Q: What are the sequences?

A: The target is a GCN5-related N-acetyltransferase from Enterobacterales: MSLNENAPENALIRQATIEDVPRILELHFAGLQETNSCSADSSLDADLYQFAQHYQRDDARFVVAVSRQEIIVGMGAVVSVAADHYEIKRMRVASHCRRQGIAQQILDELLTFATRHHPLWDILLDSSQTQTAAHRLYENNGFVCYGEALIGGDIPSYLFRRPGLSSTAQ

The starting antibody Fv, with heavy (HC) and light (LC) variable domains, is: VH: QVQLVQSGAEVKKPGASVKVSCKASGYTFTHYHINWVRQAPGQGLEWMGNIITAVGMSNYNEKFKNRVTMTRDTSTSTVYMELSSLRSEDTAVYYCARIDDGAFDYWGQGTLVTVSS VL: DIVMTQSPDSLAVSLGERATINCKSSQSLYHYYFRRYVLTWYQQKPGQPPKLLIYWASTRASGVPDRFSGSGSGTDFTLTISSLQAEDVAVYYCQNTASKPLTFGGGTKVEIK

Co-folded model of the target and the binder:
Amino acid sequence: MSLNENAPENALIRQATIEDVPRILELHFAGLQETNSCSADSSLDADLYQFAQHYQRDDARFVVAVSRQEIIVGMGAVVSVAADHYEIKRMRVASHCRRQGIAQQILDELLTFATRHHPLWDILLDSSQTQTAAHRLYENNGFVCYGEALIGGDIPSYLFRRPGLSSTAQ
Amino acid sequence: QVQLVQSGAEVKKPGASVKVSCKASGYTFTHYHINWVRQAPGQGLEWMGNIITAVGMSNYNEKFKNRVTMTRDTSTSTVYMELSSLRSEDTAVYYCARIDDGAFDYWGQGTLVTVSS
Amino acid sequence: DIVMTQSPDSLAVSLGERATINCKSSQSLYHYYFRRYVLTWYQQKPGQPPKLLIYWASTRASGVPDRFSGSGSGTDFTLTISSLQAEDVAVYYCQNTASKPLTFGGGTKVEIK
């Protein structure tokens, strides 16, 4: 069997709307449950509950990946932090759609947004230490691991940084 | 004004089940997880688990996971905690509490469950 | 599981004097997302649910008098009542909310000497 025999065609990447939030929450918590990573603390999910406030801004972009059947199968976001750098967050691909380039498509859209708006800003993210495929994705796109942390108090994670364009041009 | 109002006291025999309700008002119900905590007479506080009200998923303390079920009804803004196979050591006051910023900021009034023959 | 150890179990303090309650966790309560030590203090009077006093180790909840303060970092935390009032007679609990299970300390009963 070829590696791409059952691969879905490229997903359409589009900006998320308020109407997508119920499906975004389902994908979010299903993914966290796979690794027993759901926090008891709802404040760690507040950005999704207050979606418009956090993501319907000029300095943020939340995208979804939509299959040909118009099903949301992936998501990701980039937000400005303190007028200083970007953070990528809420990266998720449905388990049955992984290894089909969807995460790369999402990341490409987020990086394009970030470099268009603030090309000199660093982009930060964290990723669970067990998500080795995600680590390779980020490293192949210019991210470098710079540390470790316990995310949600109990999830060992790596911290990644993608440097902005050369600071020598300042 | 945020309120969590619980169902009334219950007396149960060993081996029975109890289902305690917690009705939320004054905030967007699906934006906050609800936790359950119990306190045996003269004892400290014990976390039992939580429910993610937006999607109905629950996380249980391992001590209780085979006997506890937490559910919710978004149309009535109500969560439920059911504890089965009751024993005398399950006699306690059961609280629901909302969590925000790492703190249980609002608590229900408590529901006394007494398990005796 | 993070074990929360409070000391002392009980404390008698004269009106207007300082009360100091200690809480020790079995591992660090630093939370990367919050950039805080996620340690919470509650006050509980007989027949009442606990009442939130301090969150993030040192932040007073709304409506809590200035005489209550929290401090500490890492695994060692302190609740201080700078000038004990009659209404402060209660049991005080610390809680780990950094990771599941969300364990509580054993409590410290504060009485007037």
């Amino acid at each position: 069997m070829s590696l791409n025999e059952n691969a879905p065609e490229n997903a359409l990447i589009r900006q998320a709307t308020i109407e997508d939030v119920p499906r975004i929450l389902e994908l979010h918590f299903a993914g966290l449950q796979e690794t027993n990573s759901c926090s008891a603390d709802s404040s760690l999910d507040a950005d999704l509950y207050q979606f418009a406030q956090h993501y319907q801004r000029d300095d943020a972009r939340f995208v979804v990946a939509v299959s040909r059947q118009e099903i949301i199968v992936g998501m990701g976001a980039v937000v400005s932090v303190a007028a200083d750098h970007y953070e990528i967050k809420r990266m998720r691909v449905a388990s049955h759609c992984r290894r089909q380039g969807i995460a790369q498509q999402i990341l490409d859209e987020l990086l394009t947004f970030a470099t268009r708006h603030h090309p000199l800003w660093d982009i930060l993210l964290d990723s669970s230490q067990t998500q080795t495929a995600a680590h390779r994705l980020y490293e192949n796109n210019g991210f470098v691991c710079y540390g470790e942390a316990l995310i949600g108090g109990d999830i060992p994670s790596y911290l990644f940084r993608r440097p902005g364009l050369s600071s020598t041009a300042q | 004004q945020v309120q969590l109002v619980q169902s009334g006291a219950e007396v149960k025999k060993p081996g029975a089940s109890v289902k305690v309700s917690c009705k939320a008002s004054g905030y967007t119900f699906t934006h906050y997880h609800i936790n359950w905590v119990r306190q045996a007479p003269g004892q400290g506080l014990e976390w039992m688990g939580n429910i993610i009200t937006a999607v109905g998923m629950s996380n249980y303390n391992e001590k209780f996971k085979n006997r506890v079920t937490m559910t919710r009804d978004t149309s009535t803004s109500t969560v439920y905690m059911e504890l089965s196979s009751l024993r005398s050591e399950d006699t306690a006051v059961y609280y629901c509490a909302r969590i925000d910023d790492g703190a249980f900021d609002y608590w229900g009034q408590g529901t006394l469950v007494t398990v005796s023959s | 599981d993070i074990v929360m150890t409070q000391s002392p179990d009980s404390l008698a303090v004269s009106l207007g004097e300082r009360a100091t309650i200690n809480c020790k966790s079995s591992q660090s309560l630093y939370h990367y997302y919050f950039r805080r030590y996620v340690l919470t203090w509650y006050q509980q009077k007989p027949g009442q649910p606990p009442k939130l006093l301090i969150y993030w180790a040192s932040t007073r909840a709304s409506g809590v008098p200035d005489r209550f303060s929290g401090s500490g970092s890492g695994t060692d935390f302190t609740l201080t009542i700078s000038s004990l009032q009659a209404e402060d007679v209660a049991v005080y609990y610390c809680q780990n909310t950094a990771s599941k299970p969300l364990t509580f300390g054993g409590g410290t009963k504060v009485e007037i000497k």

Q: Where is the site?

A: It centres on target C38 to L44, a loop running into a helix, flanked by F29, Y49 and the stretch from A149 to D154. Numbering is sequential along each chain, not an antibody scheme. All structures and outcomes here come from computation, not measurement. Each variant is compared with the template, the best design so far.

Q: What does LC S99Q do in CDR-L3?

A: Predicted affinity holds steady. Serine and the longer glutamine both rest against target D154, so the extra reach adds no partner.

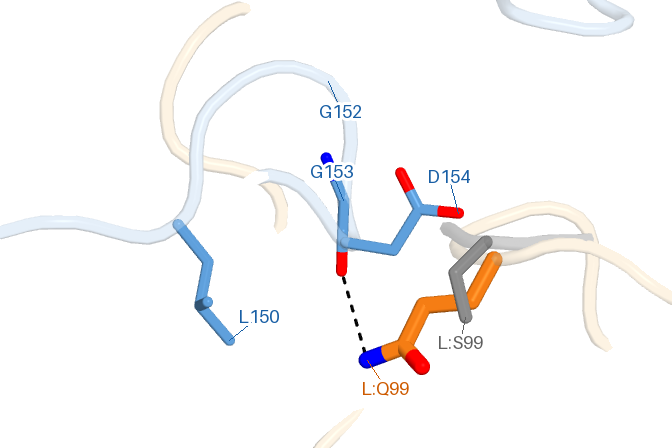
LC S99Q near target G153 and D154, with the old side chain gray, the new one orange and target residues blue. The close-ups each come from a single predicted structure, whose polar contacts are dashed; the text counts only contacts that most of the models share.

Q: What about HC H31I, HC V55F and LC Y33V together, in CDR-H1, H2 and L1?

A: Predicted affinity falls sharply, leaving no reliable model of the complex. In the template, HC H31 touches target Y49 and hydrogen-bonds to its backbone, HC V55 meets L25 and F29, and LC Y33 meets L44. Lost bonding or crowding could be responsible, but no edit is isolated.

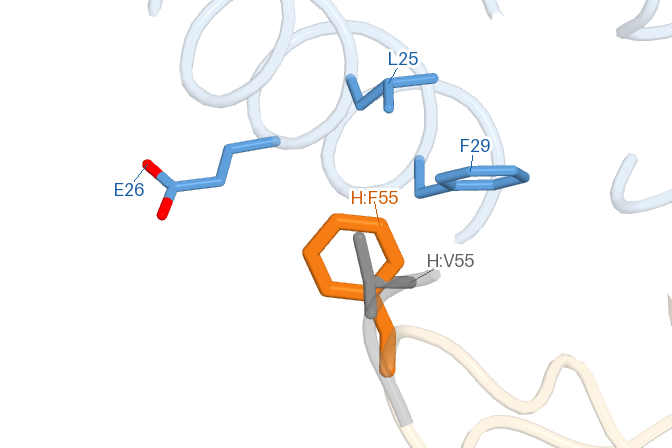
HC V55F beside target L25, E26 and F29.

Q: And LC Y33L alone?

A: Predicted affinity barely moves. Leucine keeps the contact with target L44, suggesting that a ring is optional, and LC F34 picks up target D41.

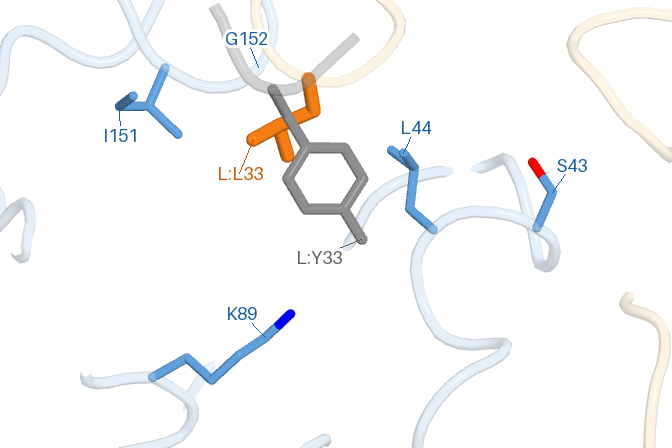
LC Y33L beside target S43 and L44.

Q: How does HC H33L fare in CDR-H1?

A: There is a large fall in predicted affinity. The histidine lies against target A40 and S42 and hydrogen-bonds to their backbone. Leucine's side chain cannot make such bonds, which may explain why no convincing complex emerges.

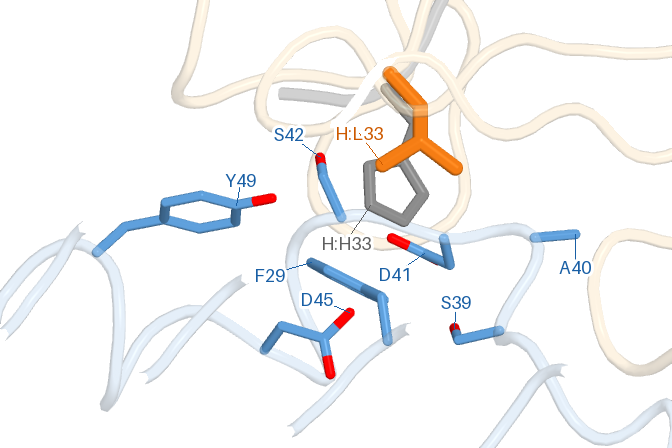
HC H33L among target A40, S42 and Y49.

Q: What happens with HC I99L in CDR-H3?

A: Predicted affinity rises greatly, and this becomes the template. Leucine keeps the contacts with target A40, D41 and S42 and adds a backbone-to-backbone hydrogen bond with S42. HC Y32 now touches S42 and HC H33 reaches F29 and Y49, although H33's bond to A40 and LC L102's contact with it disappear. Moving the side-chain branch away from the backbone may let the loops settle closer.

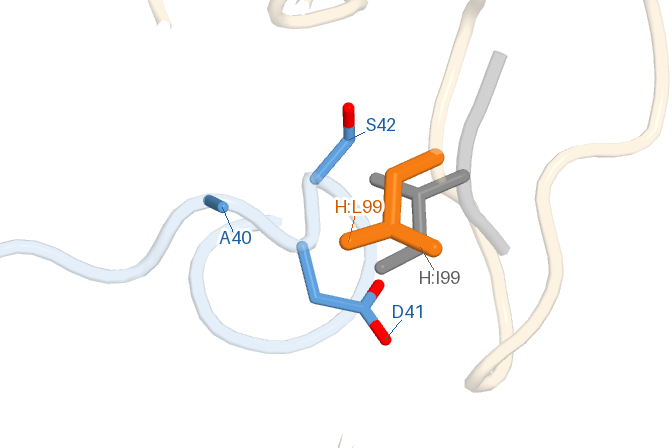
HC I99L beside target A40, D41 and S42.

Q: And HC G102L, in the same loop?

A: Predicted affinity falls steeply, and the binding pose becomes uncertain. Glycine's backbone hydrogen-bonds to target D41; a side chain probably crowds that approach or changes the loop's shape.

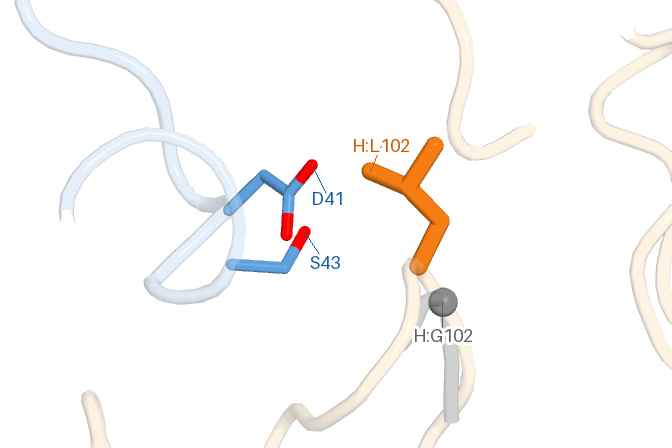
HC G102L near target D41 and S43.

Q: What does LC S99L do?

A: Predicted affinity is essentially unchanged. Leucine touches target G153 as well as D154, while HC H33 loses a hydrogen bond to target D45.

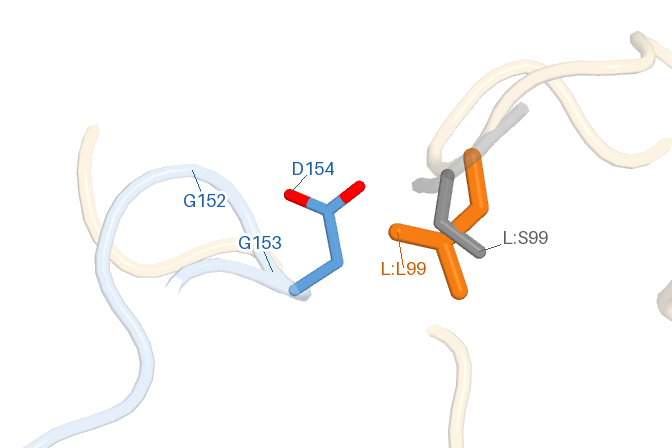
LC S99L beside target G153 and D154.

Q: How about HC H31F?

A: Predicted affinity stays level. In this template the histidine only rests on target Y49. Phenylalanine does so too and reaches Q50, while HC H33 loses its contact with F29.

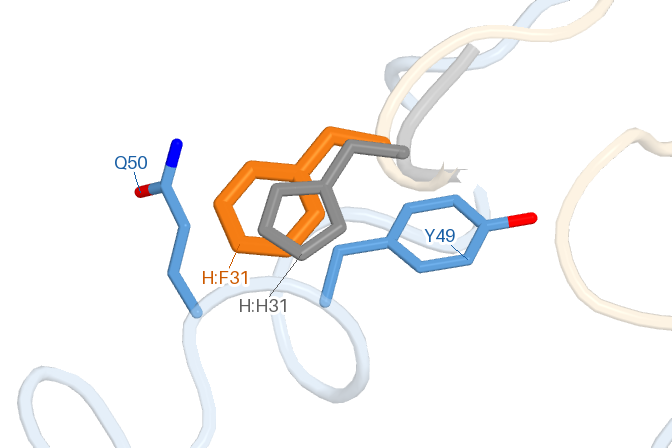
HC H31F beside target Y49 and Q50.

Q: What does LC Y33V do by itself?

A: It makes little difference to predicted affinity. Valine still touches target L44, and tyrosine's hydrogen bond to the S43 backbone seems dispensable. That points to the HC edits in the earlier triple variant, though the template has since changed.

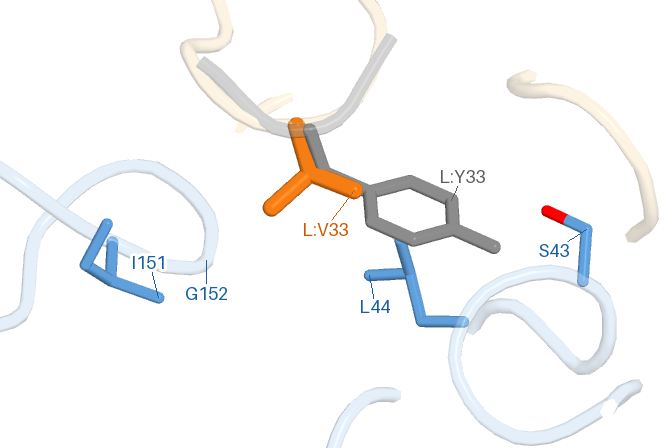
LC Y33V beside target S43 and L44.

Q: And LC S99T?

A: Predicted affinity is about the same. Threonine stays against target D154, and HC H33 slips off F29. Position 99 of the LC appears indifferent to these differences in size and polarity.

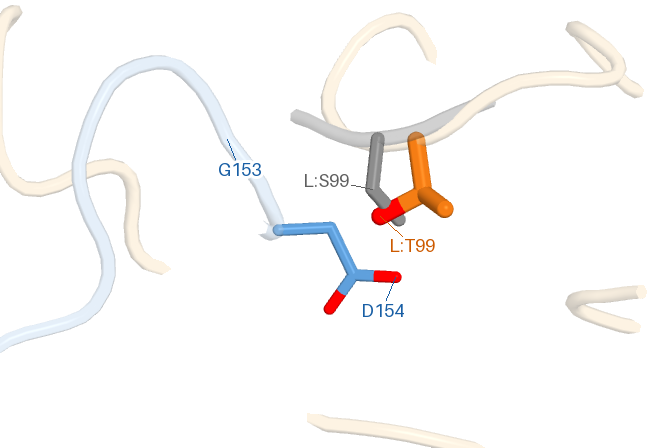
LC S99T near target G153 and D154.

Q: What follows from HC H33R?

A: Predicted affinity falls a long way, with no dependable pose. The histidine now sits among target F29, A40, S42 and Y49, hydrogen-bonding to D45, Y49 and the S39 backbone, and through its own backbone to S42. Arginine can donate hydrogen bonds but, like leucine, presumably cannot match the fit of a compact polar ring.

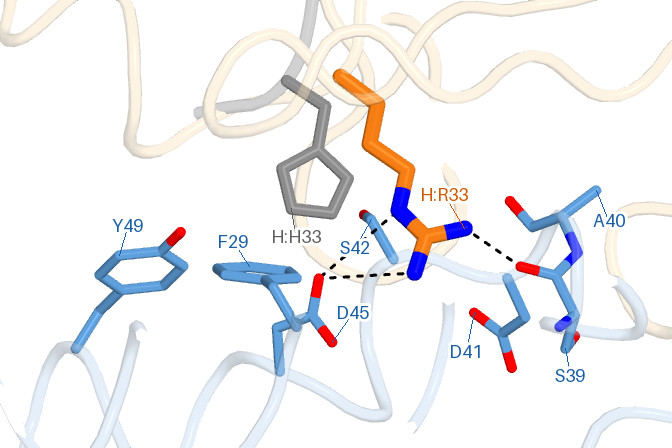
HC H33R among target F29, S42, D45 and Y49.

Q: What about LC F34E in CDR-L1?

A: The fall in predicted affinity is severe, and the complex cannot be placed reliably. Phenylalanine covers target S43 and L44. Glutamate likely gives up that nonpolar cover while bringing negative charge near D41.

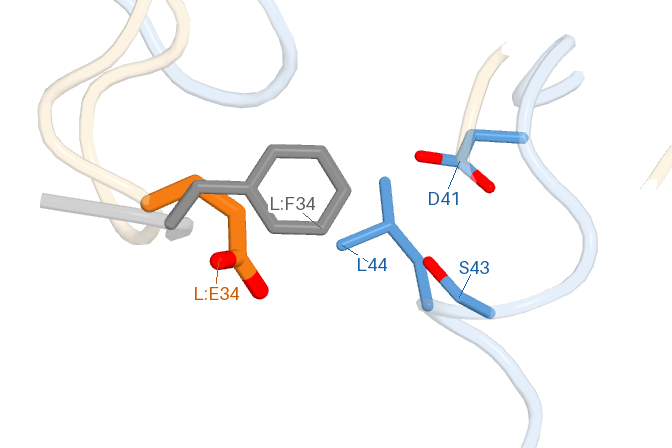
LC F34E near target D41, S43 and L44.

Q: What if HC D101N and HC G102S in CDR-H3 join LC K100R in CDR-L3?

A: Predicted affinity falls heavily, without a trustworthy pose. In the template, HC D101's backbone bonds to target D41 and S43, HC G102's bonds to D41, and LC K100 bonds to the C38 backbone. Replacing the glycine is a plausible cause, given G102L, but this variant cannot separate the edits.

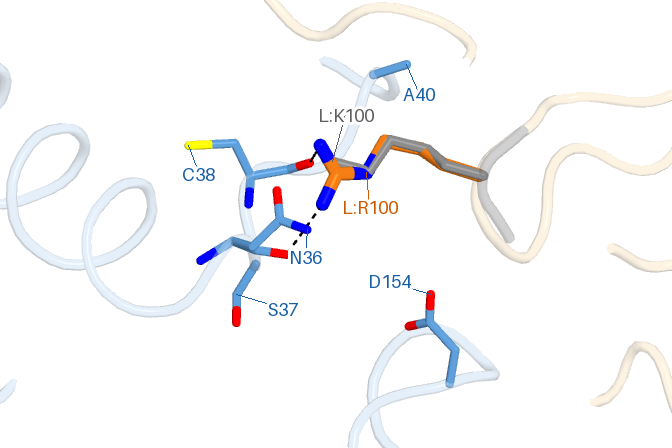
LC K100R near target N36, C38 and A40.

Q: How does LC Y32H fare in CDR-L1?

A: Predicted affinity shows no real change. The smaller ring keeps target A149 and trades I151 for L150, while LC H31 gains G153. Either ring seems to suit this strand surface.

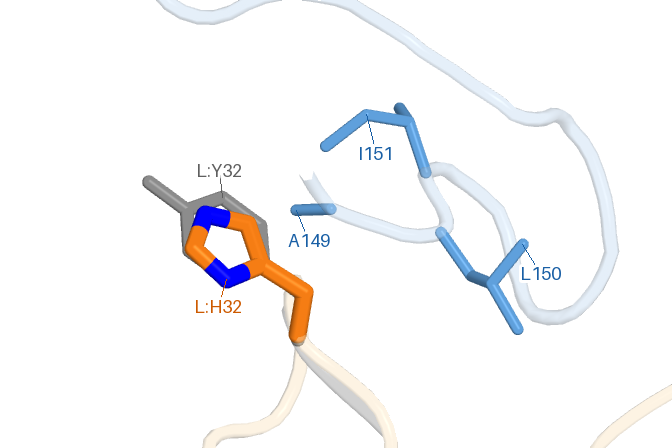
LC Y32H beside target A149, L150 and I151.

Q: What about HC H31E, M57Y and D100Y together, one in each HC CDR?

A: Predicted affinity rises, and all three enter the template. E31 keeps the contact with target Y49. Y57 keeps methionine's contacts with F29 and Q33 and adds A30. D100 bonded to the S43 backbone but sat close to the like-charged D41, whereas Y100 lies against S42 and S43. LC F34 loses S43. Relieved repulsion and broader packing could both help, though no edit can be credited alone.

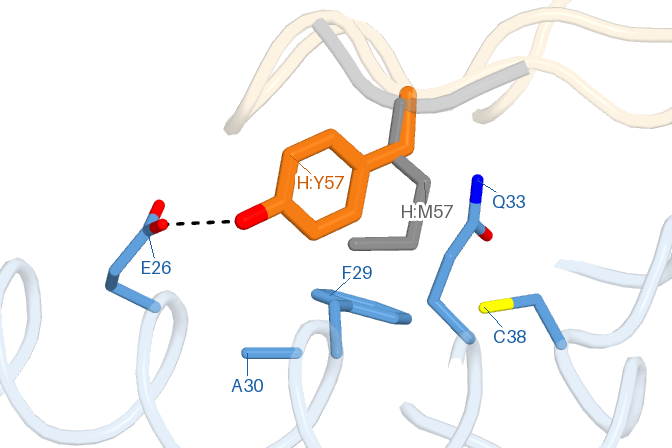
HC M57Y beside target F29, A30 and Q33.

Q: And LC K100R alone?

A: Predicted affinity remains where it was. Arginine keeps lysine's bonds to the backbone of target N36 and C38, and adds bonding and packing with N36 to no evident benefit. This suggests the HC edits drove the earlier loss, albeit on a different template.

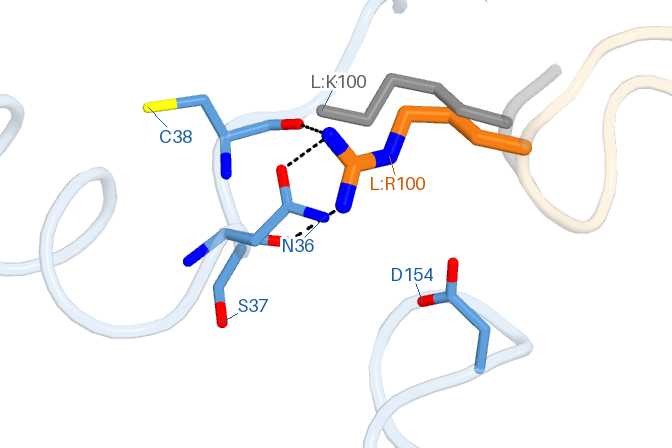
LC K100R beside target N36 and C38.

Q: What does HC N50H do in CDR-H2?

A: Predicted affinity rises, making this the template. Asparagine bonded to the target S39 backbone and touched A40; histidine gives up that bond but lies against both C38 and A40. HC S58 and N59 gain hydrogen bonds to target Q33, while LC Y33 loses I151. The ring may fill the space better and help seat CDR-H2.

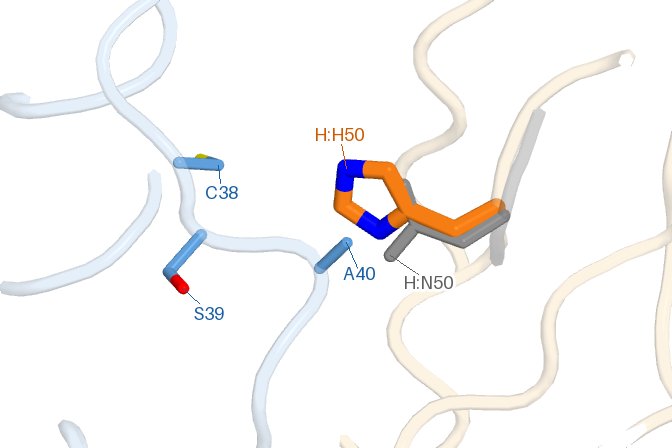
HC N50H beside target C38, S39 and A40.

Q: Which design is best overall?

A: That last template, with HC H31E, N50H, M57Y, I99L and D100Y and an unchanged LC. Its modelled interface is confident, and its predicted affinity is far above the start. Its sequence is: VH: QVQLVQSGAEVKKPGASVKVSCKASGYTFTEYHINWVRQAPGQGLEWMGHIITAVGYSNYNEKFKNRVTMTRDTSTSTVYMELSSLRSEDTAVYYCARLYDGAFDYWGQGTLVTVSS VL: DIVMTQSPDSLAVSLGERATINCKSSQSLYHYYFRRYVLTWYQQKPGQPPKLLIYWASTRASGVPDRFSGSGSGTDFTLTISSLQAEDVAVYYCQNTASKPLTFGGGTKVEIK

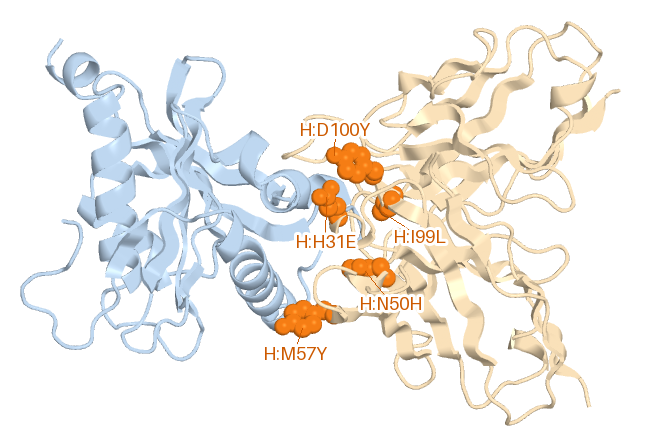
The final complex, target pale blue and binder pale orange, with side chains that differ from the start as orange spheres.

Q: What does this target want from a binder?

A: The predictions favor a close fit around target C38 to L44, rich in backbone hydrogen bonds. That means histidine at HC 33 and 50, leucine at HC 99, and glycine at HC 102, with the HC 101 and 102 backbone bonding to target D41. Nonpolar HC I52 and V55 cover target F29, and LC F34 covers L44. Tyrosines at HC 57 and 100 are favored as part of a set with HC E31.

HC 31 and LC 32, 33, 99 and 100 accept alternatives, but extra contacts there bring no clear predicted gain on their own. The predictions argue against leucine or arginine at HC 33, bulk at HC 102, and negative charge at LC 34, near the acidic target D41.